Student: One tyrosine stands out at this site, on a target helix with two phenylalanines close by. The target is tRNA (adenine(22)-N(1))-methyltransferase from Neorhodopirellula lusitana, possibly just one domain, and the binder is a 91-residue minibinder.

Target: MPRLDERLKAVARSIRCDTHLDVGSDHGHLLFALLKSGRVSRGIAIENKQRPYLNSRTTLADVNADVRFGEGLAAANPGEADSLSICGMGGRSIVRILSEYPDRVPSQVILQPNQRIHLVRRWGYENGFTIAGETWVGTDRIFEILHFVRQTTGDGDFVDPAYEGFDLETAFHFGPTHLRQRAPEFLNRLQEERHYFGQFPHRQPETEHRLRMIAQILGLDNH

Starting binder: MSKLTEKEKYEALIEGEIDSEEEGSTIESVAKEAEEEEDDDVDEEDEELGDDAAEYVKSGNHTEKELVRFLYFLLQFLGLPVRKVLKVIKQ

Backbone model:
């Protein structure tokens, strides 16, 4: 039985459809669990490196999955899948994959960026997707999972209501769902981040900007 | 007494109704996670942040627990340059 870690379980919880596409499947464990559970009827895995490709072919050999060797969505066809996942990649890589073939992005997208999540939130906001969910998973290491749904076409003035009332840059970095909820573990993690990065002998402008956003969220600049 | 089907077992796994084994975090386990992650799109700012983080580690006495915690914050923010910090820790 392939192992499915807590972050991939959380990704799987957002997926129930006929056909699911997973880019950068690595070992095929997400698709395998989705197919075996009956959450999806058909899987497509895309890998751009030989070892992950062979691993995924081995894992998915006896389930209804198509394992393709190719570069991101270049290996997919428009309308082929109902949902897409991209997990365990940096935010720049995720946005690049989504931006190269925008007509091949399904109406549901589940993303787990390892860093630069603000780029991924910005992508959704600017490209006609709304936040259906934002999830934290883990204890020592926290992974963030974004569930986007393509907005129904209506008027051109639609703005994702998840961001209402927030500075957009701050909400892209920290998550509008988390900012609204203000859960104690979210706020405690911001205090920890401020503690560590605030002690650097030298700090880049980006680090300074992030520390200012954290201070604002925590109300430390209101004195 | 009913026996869970394969389908029911995988649905229970996804919903978190059956547990996976987890190990406690060490510097070695963080290093393994960093090595297994896909390295992508490292730029000058990422390298400079990695240098800043390495300087922080050099500048004080840190317990292993503190270093593990710090490295996880770096993984969230940096990804690749954690290797620079890991080299300093092992010196």
């Amino acid at each position: 039985m392939p192992r499915l870690d807590e972050r991939l379980k959380a990704v799987a919880r957002s997926i129930r459809c006929d056909t699911h596409l997973d880019v950068g499947s690595d070992h095929g464990h997400l698709l395998f669990a989705l197919l075996k559970s009956g959450r999806v009827s058909r899987g497509i895995a895309i890998e751009n490196k030989q070892r992950p490709y062979l691993n995924s072919r081995t894992t998915l050999a006896d389930v209804n999955a198509d394992v393709r060797f190719g570069e991101g969505l270049a290996a997919a066809n428009p309308g082929e899948a109902d949902s897409l996942s991209i997990c365990g990649m940096g935010g720049r890589s995720i946005v690049r994959i989504l931006s190269e073939y925008p007509d091949r992005v399904p109406s549901q997208v589940i993303l787990q960026p390892n860093q630069r999540i603000h780029l991924v939130r910005r992508w959704g906001y600017e490209n006609g997707f709304t936040i259906a969910g934002e999830t934290w998973v883990g204890t020592d290491r926290i992974f963030e999972i974004l569930h986007f749904v393509r907005q129904t076409t209506g008027d051109g003035d639609f703005v994702d209501p998840a961001y209402e009332g927030f500075d957009l840059e701050t909400a892209f970095h920290f998550g509008p769902t988390h900012l609204r909820q203000r859960a104690p573990e979210f706020l405690n993690r911001l205090q920890e981040e401020r503690h560590y990065f605030g002690q650097f002998p030298h700090r880049q402008p980006e680090t300074e900007h992030r520390l200012r956003m954290i201070a604002q969220i925590l109300g430390l600049d209101n004195h | 007494m009913s026996k869970l089907t394969e389908k029911e077992k995988y649905e229970a796994l996804i919903e978190g109704e059956i547990d996976s084994e987890e190990e406690g975090s060490t510097i070695e386990s963080v290093a393994k996670e960093a090595e297994e992650e896909e390295d992508d799109d490292v730029d000058e700012e990422d390298e400079e942040l990695g240098d800043d983080a390495a300087e922080y580690v050099k500048s004080g006495n840190h317990t292993e627990k503190e270093l593990v915690r710090f490295l996880y914050f770096l993984l969230q923010f940096l990804g690749l340059p954690v290797r620079k910090v890991l080299k300093v820790i092992k010196q």

Tutor: That is the target's Tyr196, beside Phe197 and Phe200. The binder's fourth helix lies against them, its first helix sits near the target's N-terminal end, and an acidic loop faces Arg92. All structures and binding changes here are computed, not measured. Each step is compared with the template, the best design so far.

Student: Is L75F worth making in the binder?

Tutor: Probably not; binding is predicted to fall. Leu75 rests against the target's Arg141, whereas the phenylalanine turns to Asn114 and Gln115. Hydrogen bonds to the target's Asp140 and Ser93 also disappear, so the larger ring may unsettle its surroundings in this design.

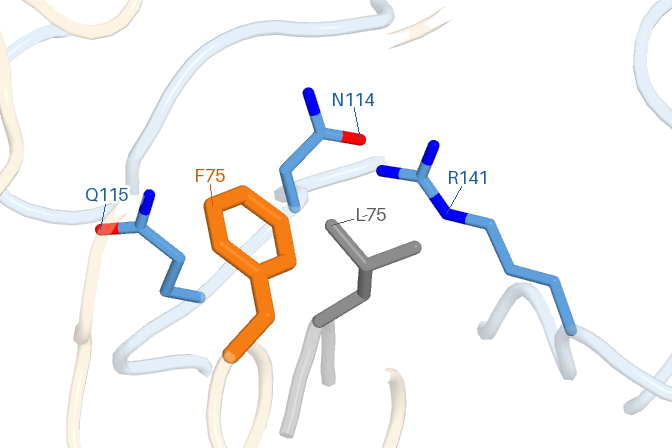
L75F near the target's Asn114, Gln115 and Arg141, with the old side chain gray, the new one orange and target residues blue. Only one of the repeated predictions is pictured each time, with dashes for its possible hydrogen bonds; the discussion ignores those that don't recur across predictions.

Student: Weaker or stronger with Y72R?

Tutor: Neither, by prediction. Tyr72 lies against the target's Asp140 and Arg141. Arginine gains a salt bridge to Asp140 but leaves Arg141, and the binder's Arg69 loses its contacts with Glu192 and Tyr196. The gains and losses may cancel.

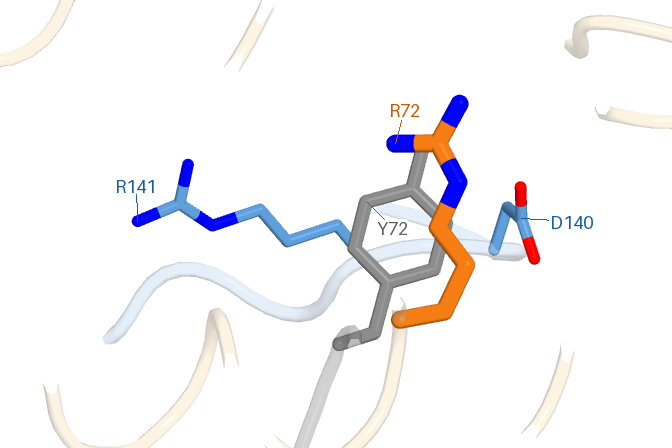
Y72R with the target's Asp140 and Arg141.

Student: Would E6L set the binder back?

Tutor: Yes, modelled binding worsens. Both side chains touch the target's Lys36, so the contacts alone don't explain it. Plausibly, a negative charge suits that lysine better than a hydrocarbon does.

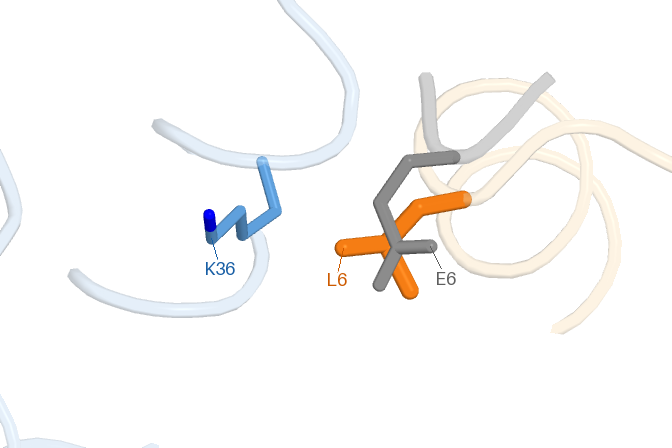
E6L beside the target's Lys36.

Student: How would you describe the impact of F73R?

Tutor: Negligible, the prediction says. Phe73 covers the target's Arg189, Glu192, Glu193 and Tyr196. Arginine trades that packing for a salt bridge to Glu192 and a hydrogen bond to Asp140's backbone, while sitting near the like-charged Arg189. This position apparently doesn't require a ring.

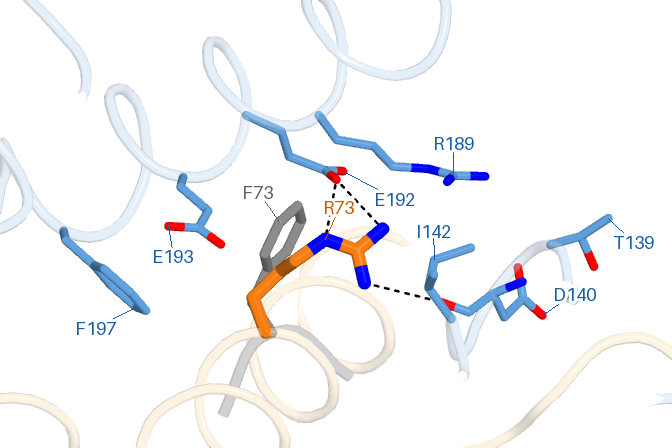
F73R among target residues including Asp140, Arg189, Glu192 and Glu193.

Student: Is the L13E+E48Q+F73L+L75F variant a stronger binder?

Tutor: Yes, it is predicted to be stronger, and it becomes the template. Glu13 keeps leucine's contact with the target's Lys9 and brings a complementary charge. Gln48 stays against Gln204. Leu73 retains the phenylalanine's partners and also reaches Phe197, while Phe75 this time stays on Arg141. No single mutation can take the credit, but L75F was unfavorable alone, so its effect may depend on its neighbors.

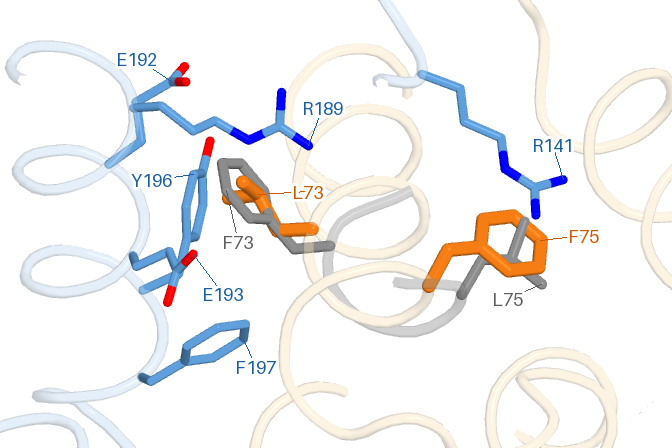
F73L and L75F with the target's Arg141, Arg189, Glu192, Glu193, Tyr196 and Phe197.

Student: What's I18S likely to do to binding?

Tutor: Enhance it, according to the prediction, so Ser18 is carried forward. In this binder loop, isoleucine only grazes the target's Arg3, Glu6 and Lys9. Serine settles against that Glu6 and hydrogen-bonds to it through its own backbone. A small polar residue probably fits these charged surroundings more easily.

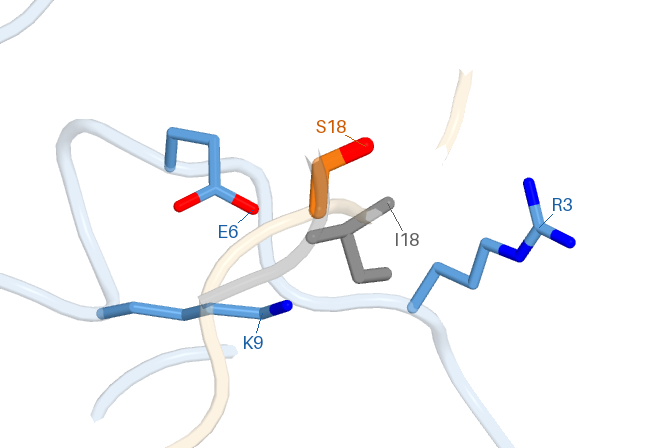
I18S near the target's Arg3, Glu6 and Lys9.

Student: And V42I, is that worthwhile?

Tutor: Probably not; a drop in binding is predicted. Val42 has no lasting contact with the target, and isoleucine merely brushes Arg92. Contacts shift elsewhere, with the binder's Glu37 losing a hydrogen bond to Gln115 and its Asp46 gaining a salt bridge to Arg92. They give no clear reason for the drop.

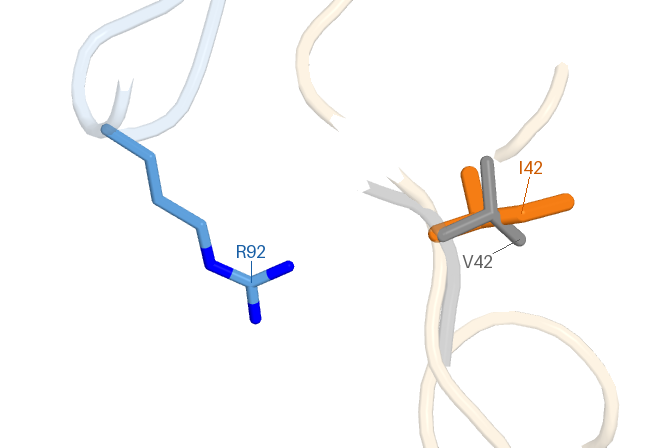
V42I beside the target's Arg92.

Student: Does Y56F come out weaker or stronger?

Tutor: Neither; computed binding is about the same. Both rings lie against the target's Tyr196, Gln199 and Phe200, which suggests the hydroxyl adds little. The binder's Ser18 loses its backbone hydrogen bond too, without evident cost.

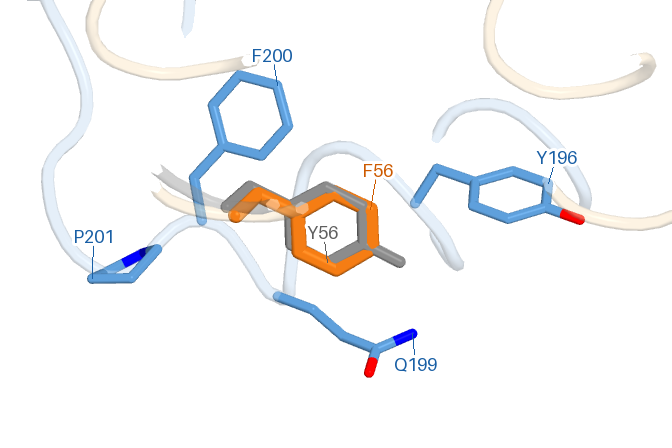
Y56F against the target's Tyr196, Gln199, Phe200 and Pro201.

Student: Would A31E+L78G be a step backward?

Tutor: No, a predicted step forward, and both mutations enter the template. Position 31 makes no steady target contact with either side chain. Leu78 presses against the target's Gln115 and Arg116, while glycine only skims Asn114 and Gln115. Meanwhile, the binder's Asp40 gains contact with Met89 and a hydrogen bond to Gly90's backbone. Removing bulk may let the acidic loop settle, though neither mutation is tested alone.

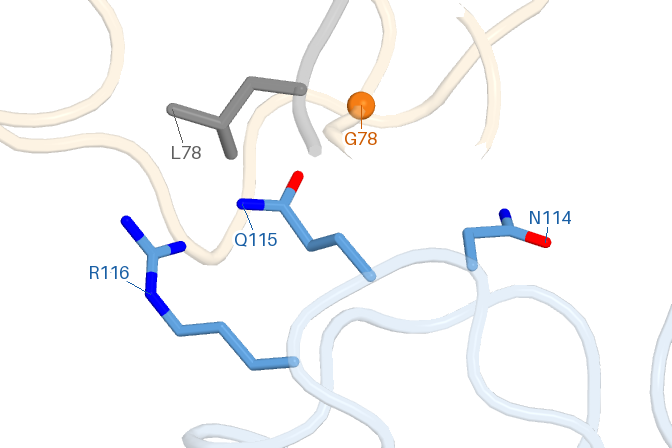
L78G near the target's Asn114, Gln115 and Arg116.

Student: What impact does E13L+L73F+F75L+G78L have?

Tutor: A strongly negative one, by prediction. All four positions return to their starting residues. Leu13 loses the salt bridge that Glu13 now makes with the target's Lys9. Positions 73 and 75 keep their partners, and Leu78 only brushes Arg116 and Glu206. The binder's Asp40 loses contacts with Met89, Gly90 and Ser93. The template's residues evidently matter as a group, but their shares can't be separated.

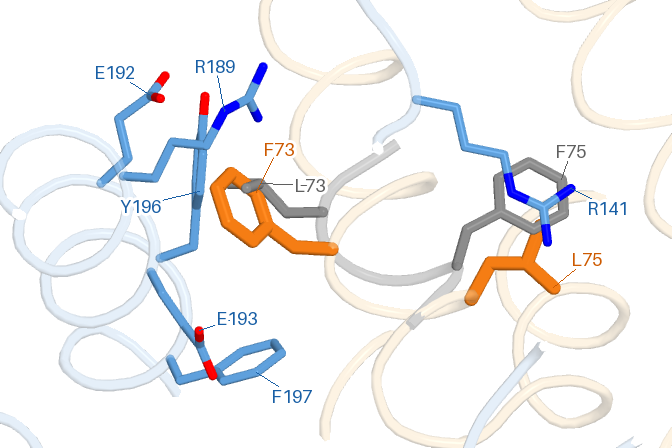
L73F and F75L with the target's Arg141, Arg189, Glu192, Glu193, Tyr196 and Phe197.

Student: Does E17D+Y72R make a stronger binder?

Tutor: No, it is expected to bind about as well. Glu17 hardly reaches the target's Glu6, and the shorter aspartate has no steady partner. Arg72 again exchanges contact with Arg141 for a salt bridge to Asp140, seemingly an even trade in this template too.

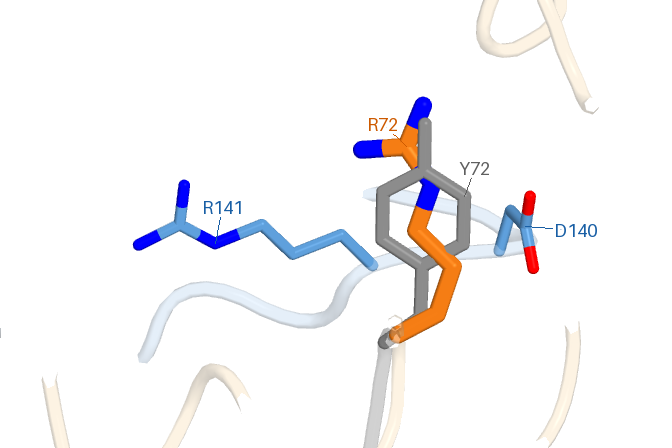
Y72R with the target's Asp140 and Arg141.

Student: What is E11Y+G16K likely to do?

Tutor: Likely nothing to predicted binding. Glu11 forms salt bridges with the target's Arg16 and Arg39. Tyrosine instead hydrogen-bonds to Arg16 and lies against both arginines and Ser37. At binder position 16, lysine loses glycine's backbone hydrogen bond to the target's Arg13 and makes only glancing contacts.

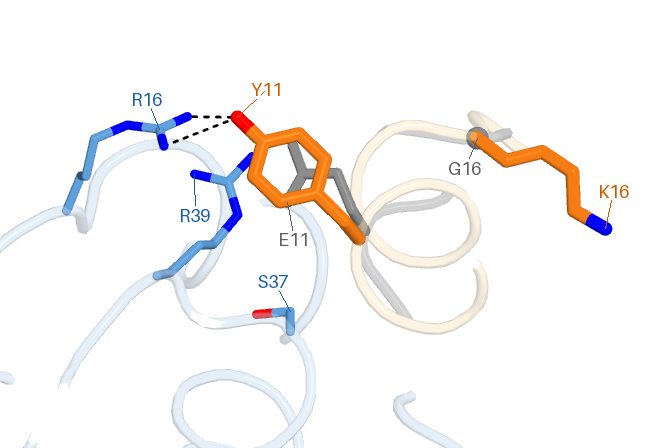
E11Y and G16K, with the target's Arg16, Ser37 and Arg39.

Student: Is E11Y worth making by itself?

Tutor: Not for binding; no change is expected. Tyrosine makes the same contacts as in the pair, so its packing and hydrogen bond appear to make up for the salt bridges. The comparison suggests G16K has little effect either.

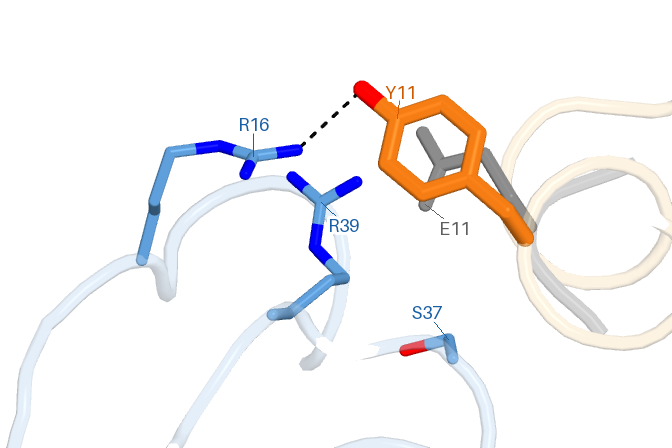
E11Y with the target's Arg16, Ser37 and Arg39.

Student: Weaker or stronger with F70D?

Tutor: Far weaker, in the prediction. Phe70 nestles against the target's Tyr196, Phe197 and Phe200, and aspartate keeps only Tyr196. The binder's Asp40 also loses contacts with Met89, Gly90 and Ser93. The likely cause is that a short, charged side chain leaves the aromatic patch poorly covered and is costly to shield from water.

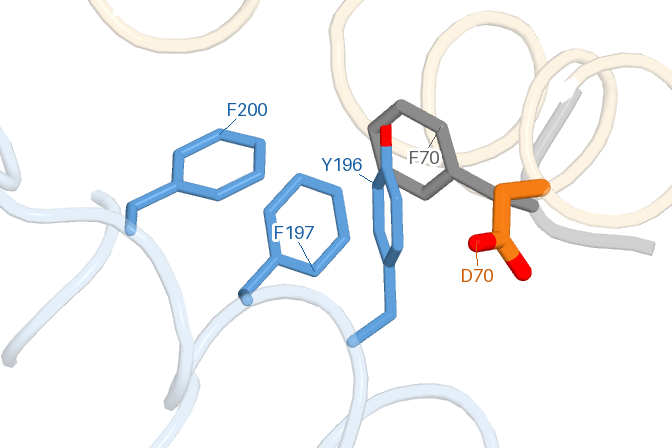
F70D at the target's Tyr196, Phe197 and Phe200.

Student: Would E13D+Q48H be a setback?

Tutor: No, the prediction is more like standing still. Asp13 keeps the salt bridge to the target's Lys9 and adds one to Arg3, though it packs less against the lysine. His48 touches Gln204 just as glutamine does. Either acid seems acceptable at position 13.

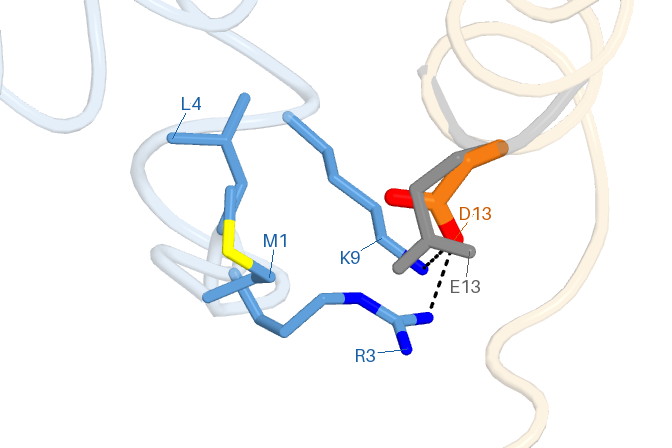
E13D near the target's Met1, Arg3, Leu4 and Lys9.

Student: How would you describe the effect of E37I+D40S?

Tutor: Negligible, most likely, for computed binding. Ile37 rests on the target's Arg141, giving up glutamate's salt bridge there and its hydrogen bond to Asn114. Ser40 scarcely reaches Ser93, losing aspartate's contacts with Met89 and Gly90. The binder's Asp41 picks up hydrogen bonds to Ser93, which may compensate, although it loses its salt bridge to Arg92. This cautions against blaming the earlier large drops on Asp40's lost contacts alone.

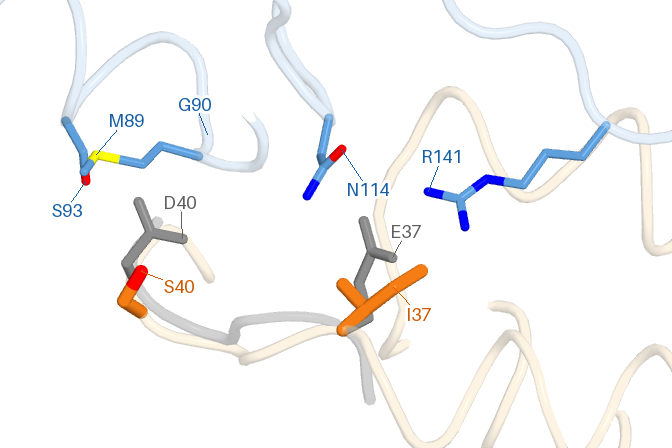
E37I and D40S with the target's Met89, Gly90, Ser93, Asn114 and Arg141.

Student: Which design is best overall?

Tutor: The template carrying L13E+I18S+A31E+E48Q+F73L+L75F+L78G. It is predicted to bind far better than the starting design, with a confidently modelled interface.

Final binder: MSKLTEKEKYEAEIEGESDSEEEGSTIESVEKEAEEEEDDDVDEEDEQLGDDAAEYVKSGNHTEKELVRFLYLLFQFGGLPVRKVLKVIKQ

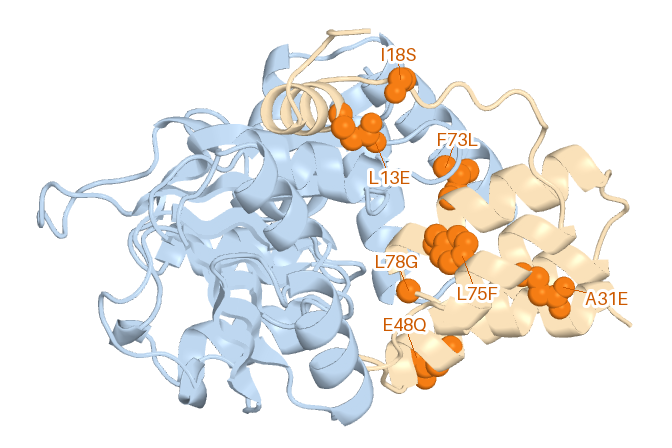
The final complex, with the target pale blue, the binder pale orange and side chains that differ from the start as orange spheres.

Student: So what does this target want from a binder?

Tutor: The predictions most clearly favor a large hydrophobic side chain at binder position 70, where phenylalanine meets the target's Tyr196, Phe197 and Phe200. Either tyrosine or phenylalanine serves at 56. The binder's Leu74 and Phe77 add to that patch, and its Tyr10 and Ile14 seat the first helix, though none of these four is varied.

Around the target's basic residues, the predictions favor acids: glutamate at binder position 6 for Lys36, and glutamate or aspartate at 13 for Lys9. The binder's Asp41, Asp43 and Asp46, also unvaried, pair with Arg92, Arg116 or both. Serine is preferred to isoleucine at 18, and Leu73, Phe75 and Gly78 are favored as part of a set.

Avoid aspartate at 70, leucine at 6, isoleucine at 42 and Phe75 on its own. An extra salt bridge is no guarantee either, since arginine at 72 or 73 gives up packing to make one and brings no predicted gain.